# Tuning a minibinder against a VOC domain protein

The starting design was an 87-residue minibinder set against a β-sheet of its target, a VOC domain-containing protein from Actinomycetes.

Target sequence: MAVGRLRAVAVDCADPVALADFWVRVAGAETVFSSPQFVALNAGGMWVTLVRVAEYAPPTWPDGDRPKQFHFDLSVDDLDAAEAEAVALGAVKAAEQPAPDRWRVFLDPAGHPFCLSTQIPD

Starting binder: GKPILIAEVDENGRVLSAEYHSPDGEVTEAQAAGIDVSDPVQAFPFVAFLSEMQARSGEPDFEVVIEGDASPELKARVRRAIKRLMQ

Modelled complex:
Amino acid sequence: MAVGRLRAVAVDCADPVALADFWVRVAGAETVFSSPQFVALNAGGMWVTLVRVAEYAPPTWPDGDRPKQFHFDLSVDDLDAAEAEAVALGAVKAAEQPAPDRWRVFLDPAGHPFCLSTQIPD
Amino acid sequence: GKPILIAEVDENGRVLSAEYHSPDGEVTEAQAAGIDVSDPVQAFPFVAFLSEMQARSGEPDFEVVIEGDASPELKARVRRAIKRLMQ
């Protein structure tokens, strides 16, 4: 028996409003509550909360002193088209791409790595 | 003093915005998508916001003021609902 149901993920960042704007556009998330310190998004029934932390330092992926703690995977139909749209919206393509024909790694405006992938069933 | 939450509601009592006034005088302003705080699913982001504000201020209690177009009776119901959410 599980202890509970996973319904929310909290994400640290320097600017929750700007980060929310990105994820609304890239992932179709909906902003439900917004302040400079805290934003709540709903993405397909999952709550994603963006929390401002003092002296925020982004993860250093794939190397460095601050490894990622998690990342989001977005299911896409066409990697080239999705990449172009994500970059136009402010994503930064990561320098290392282990499997660029199947999935590609980017950084969001808070420096969190995330993937666009054709490998995730809808 | 105690922190003060000021919530602005529409005529149906749905929360449109909030201000959290911390004891040190800092004000955090929030905008909401018309949240019905009597519905636990809709209220979650509001509860999460308040939990974060309480953690930052170190104050578990707060005063609630409801403003906006709702009737006095509806404002009183919204006020009670907000207080109940954090208990």

Structures and effects on binding were all computed, not measured.

The binder's strand 3 and the following loop ran along the sheet's edge, with Q31 and A33 forming backbone hydrogen bonds to target S34 and V32. Its helix 1 lay across a hydrophobic patch including target F33, F38 and W47. Each design added mutations to the current lead, initially this starting binder, and was compared with it.

## Strand 3 and the ends of the helix contact

The first design combined E26K, F44I and E52R. Binder E26 and E52 grazed target Q37 and V51, respectively, while F44 rested on target A8 and W47. Carrying these mutations, the binder was predicted to bind less readily. It had no reliable modelled placement, so new contacts could not be read. Losing the aromatic ring or bringing positive charge near target R52 may have hurt.

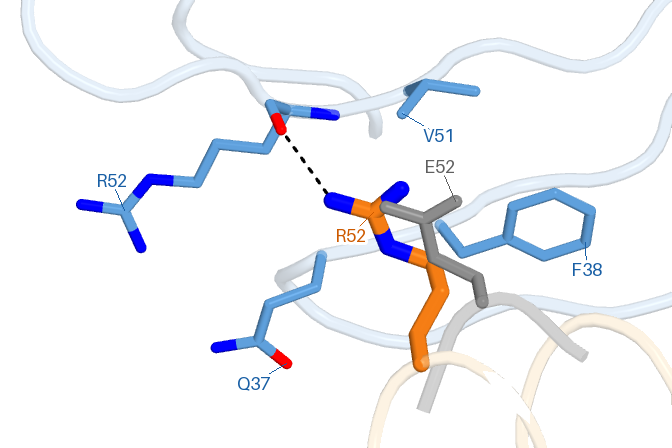
E52R near target Q37, F38, V51 and R52, with the old side chain gray, the new one orange and target residues blue. In every panel, a dashed line is a polar contact in that particular model; the description keeps to bonds found in a majority of the models.

T28D replaced a threonine that touched and hydrogen-bonded to target Q37, and came with F44L. The pair was predicted to weaken binding, leaving the pose uncertain. Aspartate suits strands poorly, and leucine lacks phenylalanine's flat face.

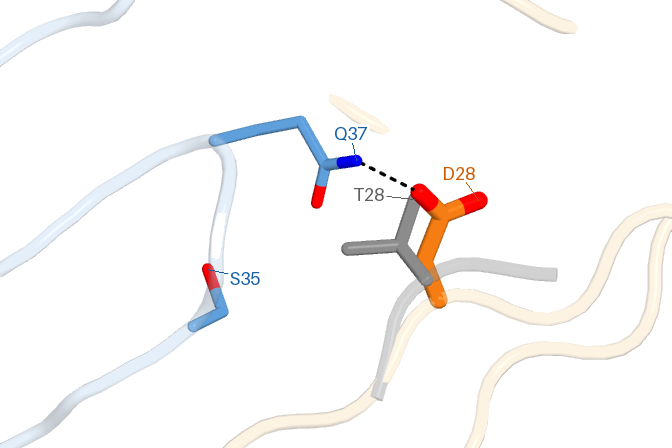
T28D beside target S35 and Q37.

Next came T28S, E29Q and A33E. Binder E29 skimmed target S34, S35 and P36, and A33 nestled against target V32. This mutant was expected to bind less avidly than the current lead. Its placement was unclear, but a charge beside that valine could be costly.

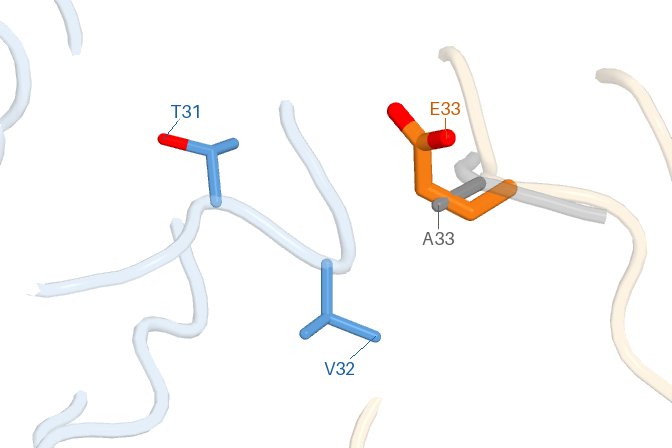
A33E with target T31 and V32.

## Around the target's F33 and F38

F46Y, A48L and M53Y enlarged residues that met target F33, F38 and Q37, respectively. With them, the binder was predicted to bind less avidly. No dependable pose emerged, and crowding is one possible explanation.

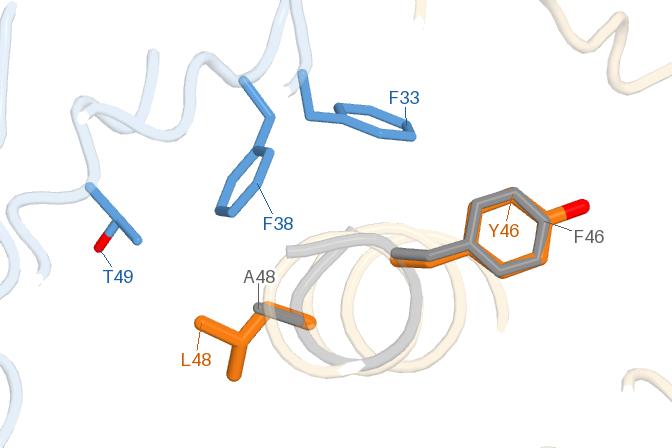
A48L and F46Y with target F33, F38 and T49.

A32M and F49Y altered two neighbours of target F33, with F49 also reaching target F38. The pair amounted to a predicted downgrade, with no settled pose. Methionine may have needed too much room, or tyrosine's hydroxyl may have lacked a partner among the rings.

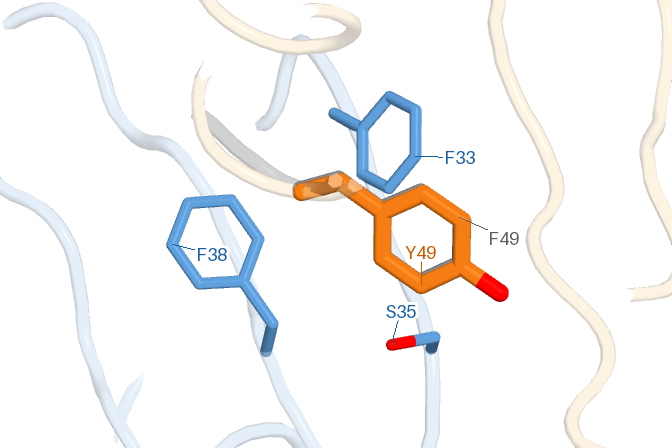
F49Y among target F33, S35 and F38.

Another design joined A30S, M53F and R56A. Binder A30 lay against target F33 and S35, M53 and R56 touched target Q37, and R56 hydrogen-bonded to the backbone of target R52. Computed affinity decreased, and the pose was unresolved. Alanine cannot make that side-chain bond, though either larger residue might also have fitted badly.

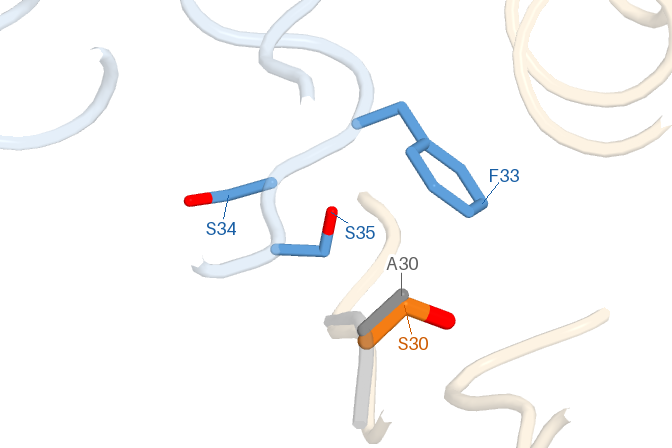
A30S next to target F33, S34 and S35.

E29L and F44M revisited the light contact near target P36 and the ring on target W47. Thus altered, the binder was expected to bind less readily and could not be placed with confidence. Flexible methionine may substitute poorly for a rigid ring, although E29L could have contributed.

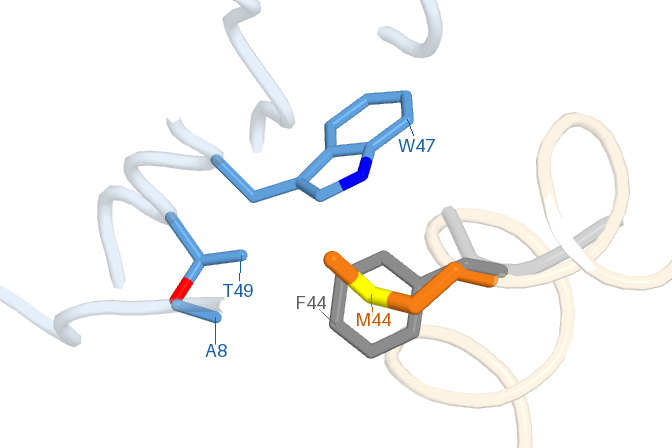
F44M facing target A8, W47 and T49.

## The paired strand

T28I and Q31R changed the threonine at target Q37 and the glutamine paired with target S34. Together they were predicted to strengthen binding, and this design became the current lead. I28 gave up the hydrogen bond but still leaned on Q37, R31 kept the backbone pairing, and binder I35 lost touch with target F33. Isoleucine, branched like threonine but more hydrophobic, may suit this strand position better than aspartate or serine.

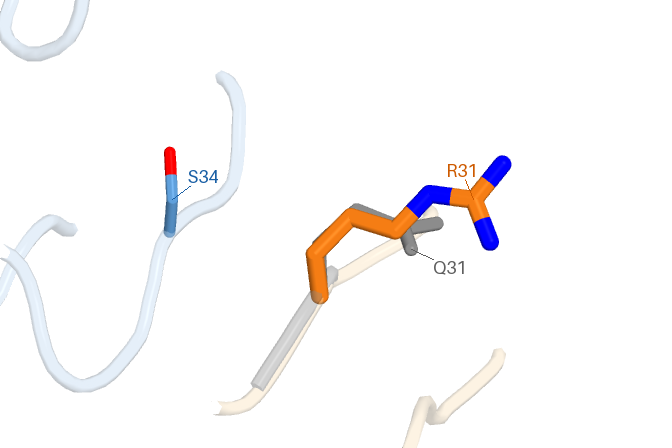
Q31R opposite target S34.

R31Q then restored the glutamine opposite target S34, while E52Q neutralized the glutamate grazing target V51. By prediction, this mutant should bind about as well as the current lead, which was retained. The backbone bond persisted, and Q52 met target F38. This suggests that I28 supplied the earlier gain, unless E52Q masked a loss.

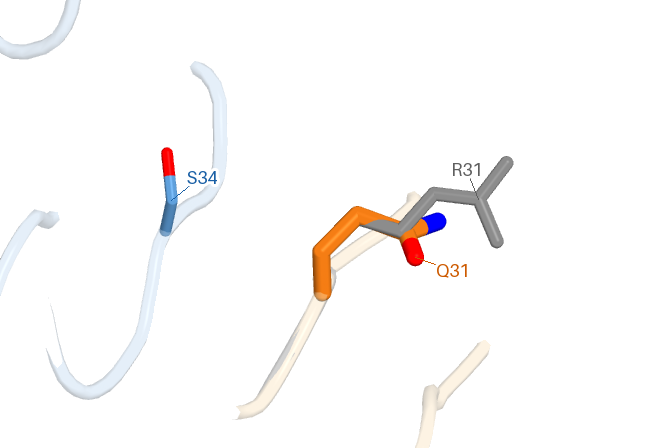
R31Q opposite target S34.

## Helix 1 across the sheet

R31K, at the strand pairing, was combined with F44Y and P45R. In the current lead, F44 touched target A8, W47 and T49, and P45 sat among target V32, F33, A40 and W47. With these mutations, the binder was predicted to bind far less avidly and had no trustworthy pose. A long, charged arginine seems ill suited to proline's hydrophobic niche, and tyrosine added polarity next door.

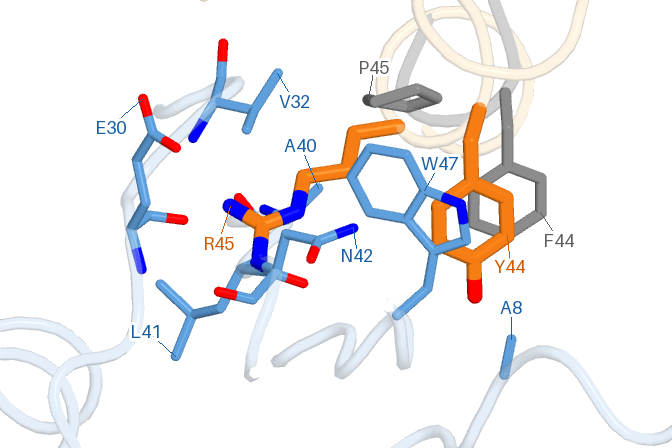
P45R and F44Y, laid onto the earlier design's pose, near target V32, A40 and W47.

R31K was also tried with F49L and M53F. Binder F49 bridged target F33 and F38, while M53 now only brushed target Q37. The set was a large predicted downgrade, with an uncertain pose. Leucine may have covered the two target rings less well than phenylalanine.

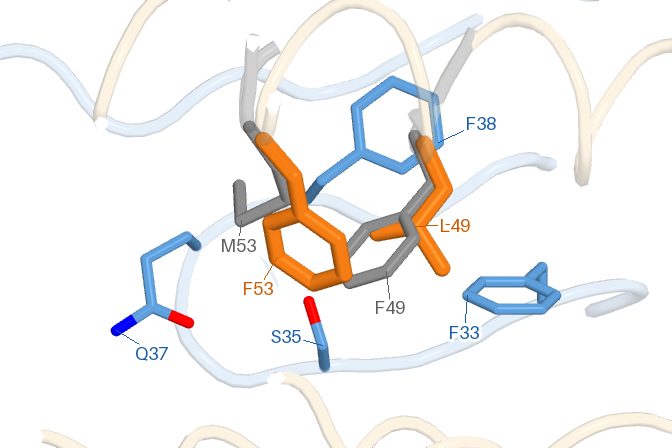
F49L and M53F with target F33, S35, Q37 and F38.

Another R31K design added F44L and E52R, at the contacts with target W47 and V51. Its predicted affinity fell sharply, and no firm placement was found. Both added mutations had appeared in weaker designs before, so lysine's own role remained unclear.

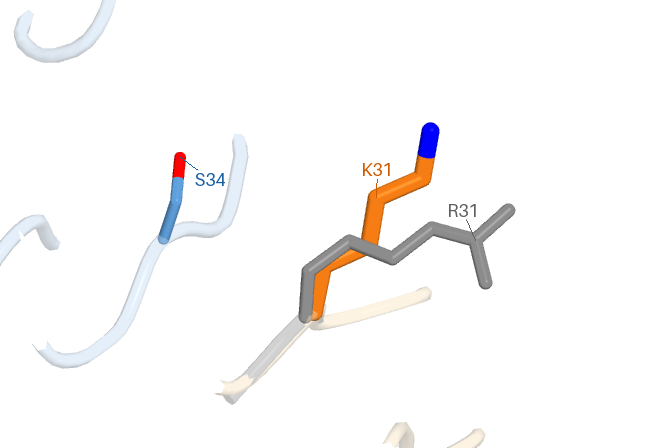
R31K opposite target S34.

R31K next accompanied P45K, in the niche by target V32, and R56W, replacing an arginine now hydrogen-bonded to target Q37. So modified, the binder was expected to bind far less readily. The pose was undetermined, but burying lysine or losing arginine's polar reach could explain the drop.

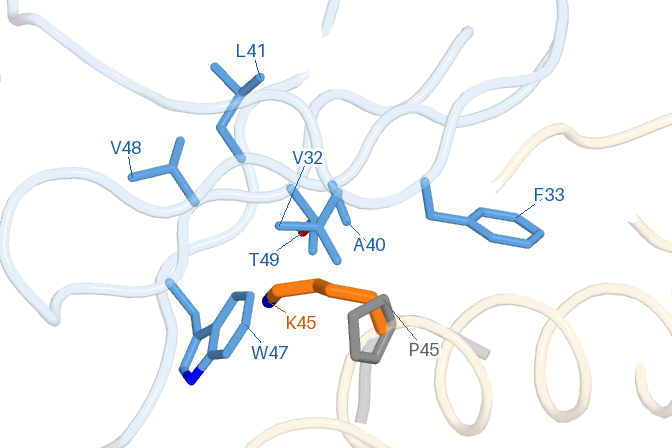
P45K amid target V32, F33, A40 and W47.

E29Q, P45I and R56N changed residues near target P36, V32 and Q37, respectively. They were predicted to weaken binding, without a convincing pose. Isoleucine is hydrophobic, so proline's compact shape may matter too, though the other mutations clouded that inference.

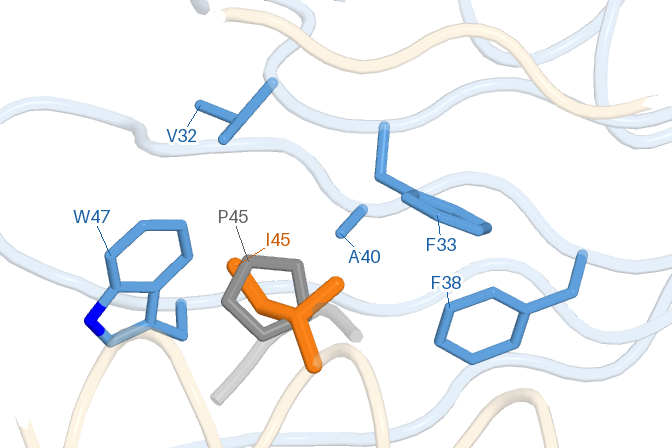
P45I amid target V32, F33, F38, A40 and W47.

## The strand edge and the periphery

A30G removed the methyl group against target F33 and S35, and G34P altered a loop residue with no steady target contact. This mutant was predicted to bind more avidly and became the current lead. G30 only skimmed target F33, S34 and S35, P34 made no lasting contact, and binder P45 lost its contact with target F33. These contacts do not explain the gain, but glycine may have relieved crowding, or proline stiffened the loop.

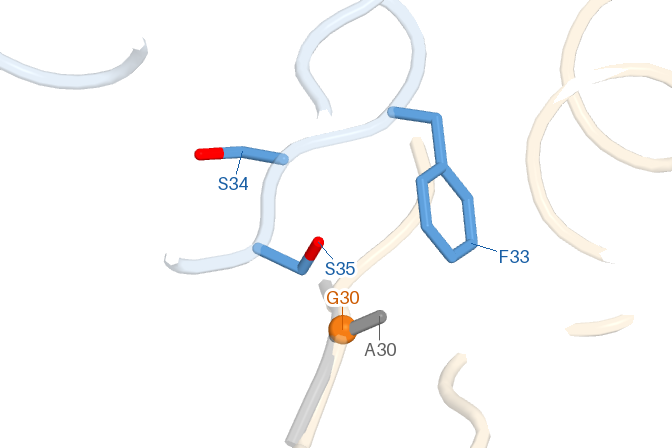
A30G next to target F33, S34 and S35.

E29P, F46L and D69E followed. Binder E29 lightly touched target S34 through P36, F46 lay on target F33, and D69 had no steady contact. With these mutations, the binder was expected to bind more avidly, and all were carried forward. P29 rested on target P36 and made a backbone hydrogen bond to target S35. L46 merely grazed target F33, which binder A18 now touched, and F49 gained target S35. E69 stayed clear. Proline may have fixed the backbone in a useful shape, as glutamine and leucine could not.

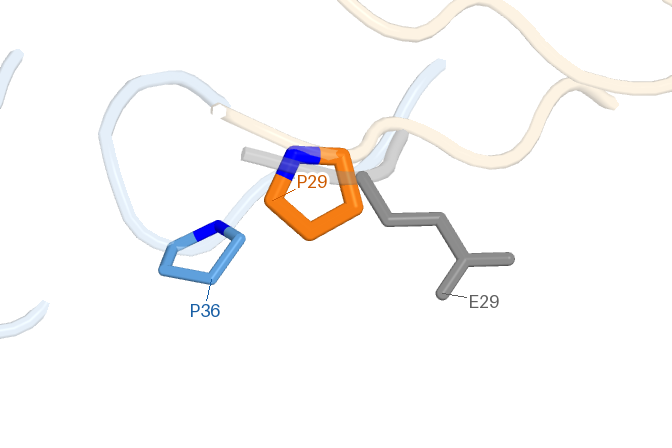
E29P beside target P36.

R31Q, opposite target S34, was then paired with P45L, whose proline touched target V32, A40 and W47. The result was a steep predicted downgrade, with no reliable pose. Since glutamine had been tolerated before, leucine overfilling the niche is the likelier cause.

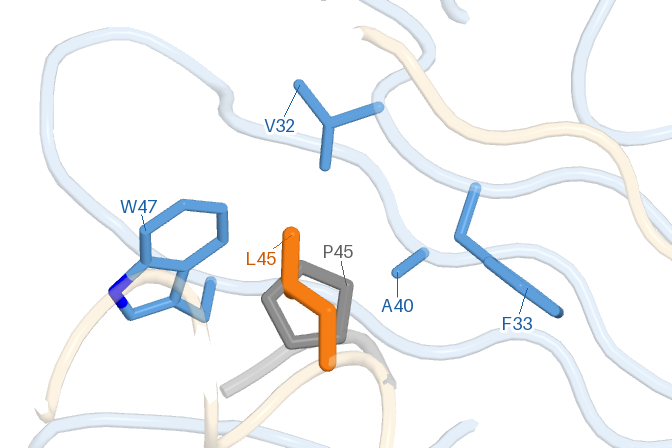
P45L amid target V32, F33, A40 and W47.

S51N, Q54L and P60E changed two helix residues and a loop residue, none in steady contact with the target. Predicted affinity increased, making this the current lead. The new residues also stayed off the target, while binder M53 regained firm contact with target Q37. Any benefit was probably indirect, perhaps through the helix's positioning.

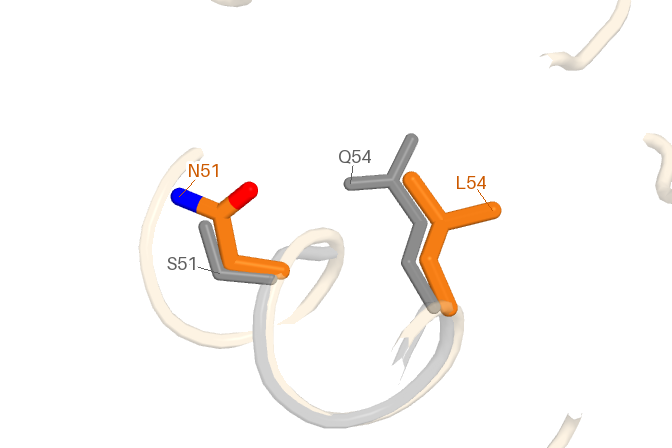
S51N and Q54L, with no target residue close enough to draw.

## The whole interface

That design was the best overall, predicted to bind far better than the start and modelled with a confident interface. It carried T28I, E29P, A30G, Q31R, G34P, F46L, S51N, Q54L, P60E and D69E.

Final binder: GKPILIAEVDENGRVLSAEYHSPDGEVIPGRAAPIDVSDPVQAFPLVAFLNEMLARSGEEDFEVVIEGEASPELKARVRRAIKRLMQ

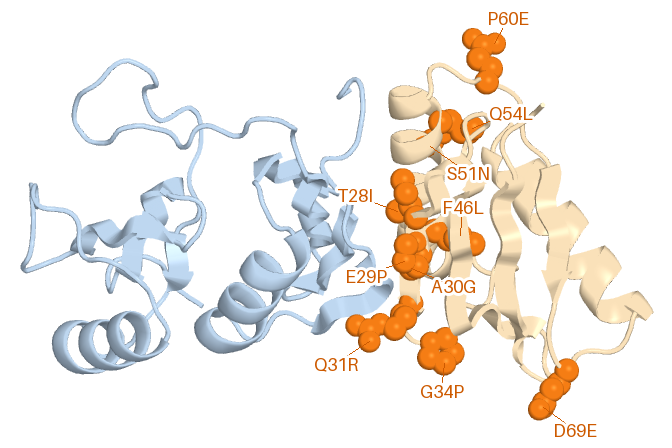
The final complex, with the target pale blue, the binder pale orange and side chains that differ from the start as orange spheres.

No mutation was tested alone, so these preferences are inferences. Along the strand edge, the predictions favor backbone bonds from binder positions 29, 31 and 33 to target S35, S34 and V32. They favor isoleucine at 28 against target Q37, proline at 29 against target P36, and small residues at 30, 32 and 33. Position 31 accepted arginine or glutamine.

On the hydrophobic patch, they favor binder F44 on target W47 and T49, compact P45 among target V32, A40 and W47, and A48 and F49 against target F38, with F49 also covering target F33. Near target Q37, they favor keeping binder M53 and R56, even though R56 lies close to the like-charged target R52.

The predictions argue against replacing binder F44, P45 or F49, above all with a charge at 45, and against aromatic rings at 53 or arginine at 52. Every design with such a change was predicted to bind more weakly.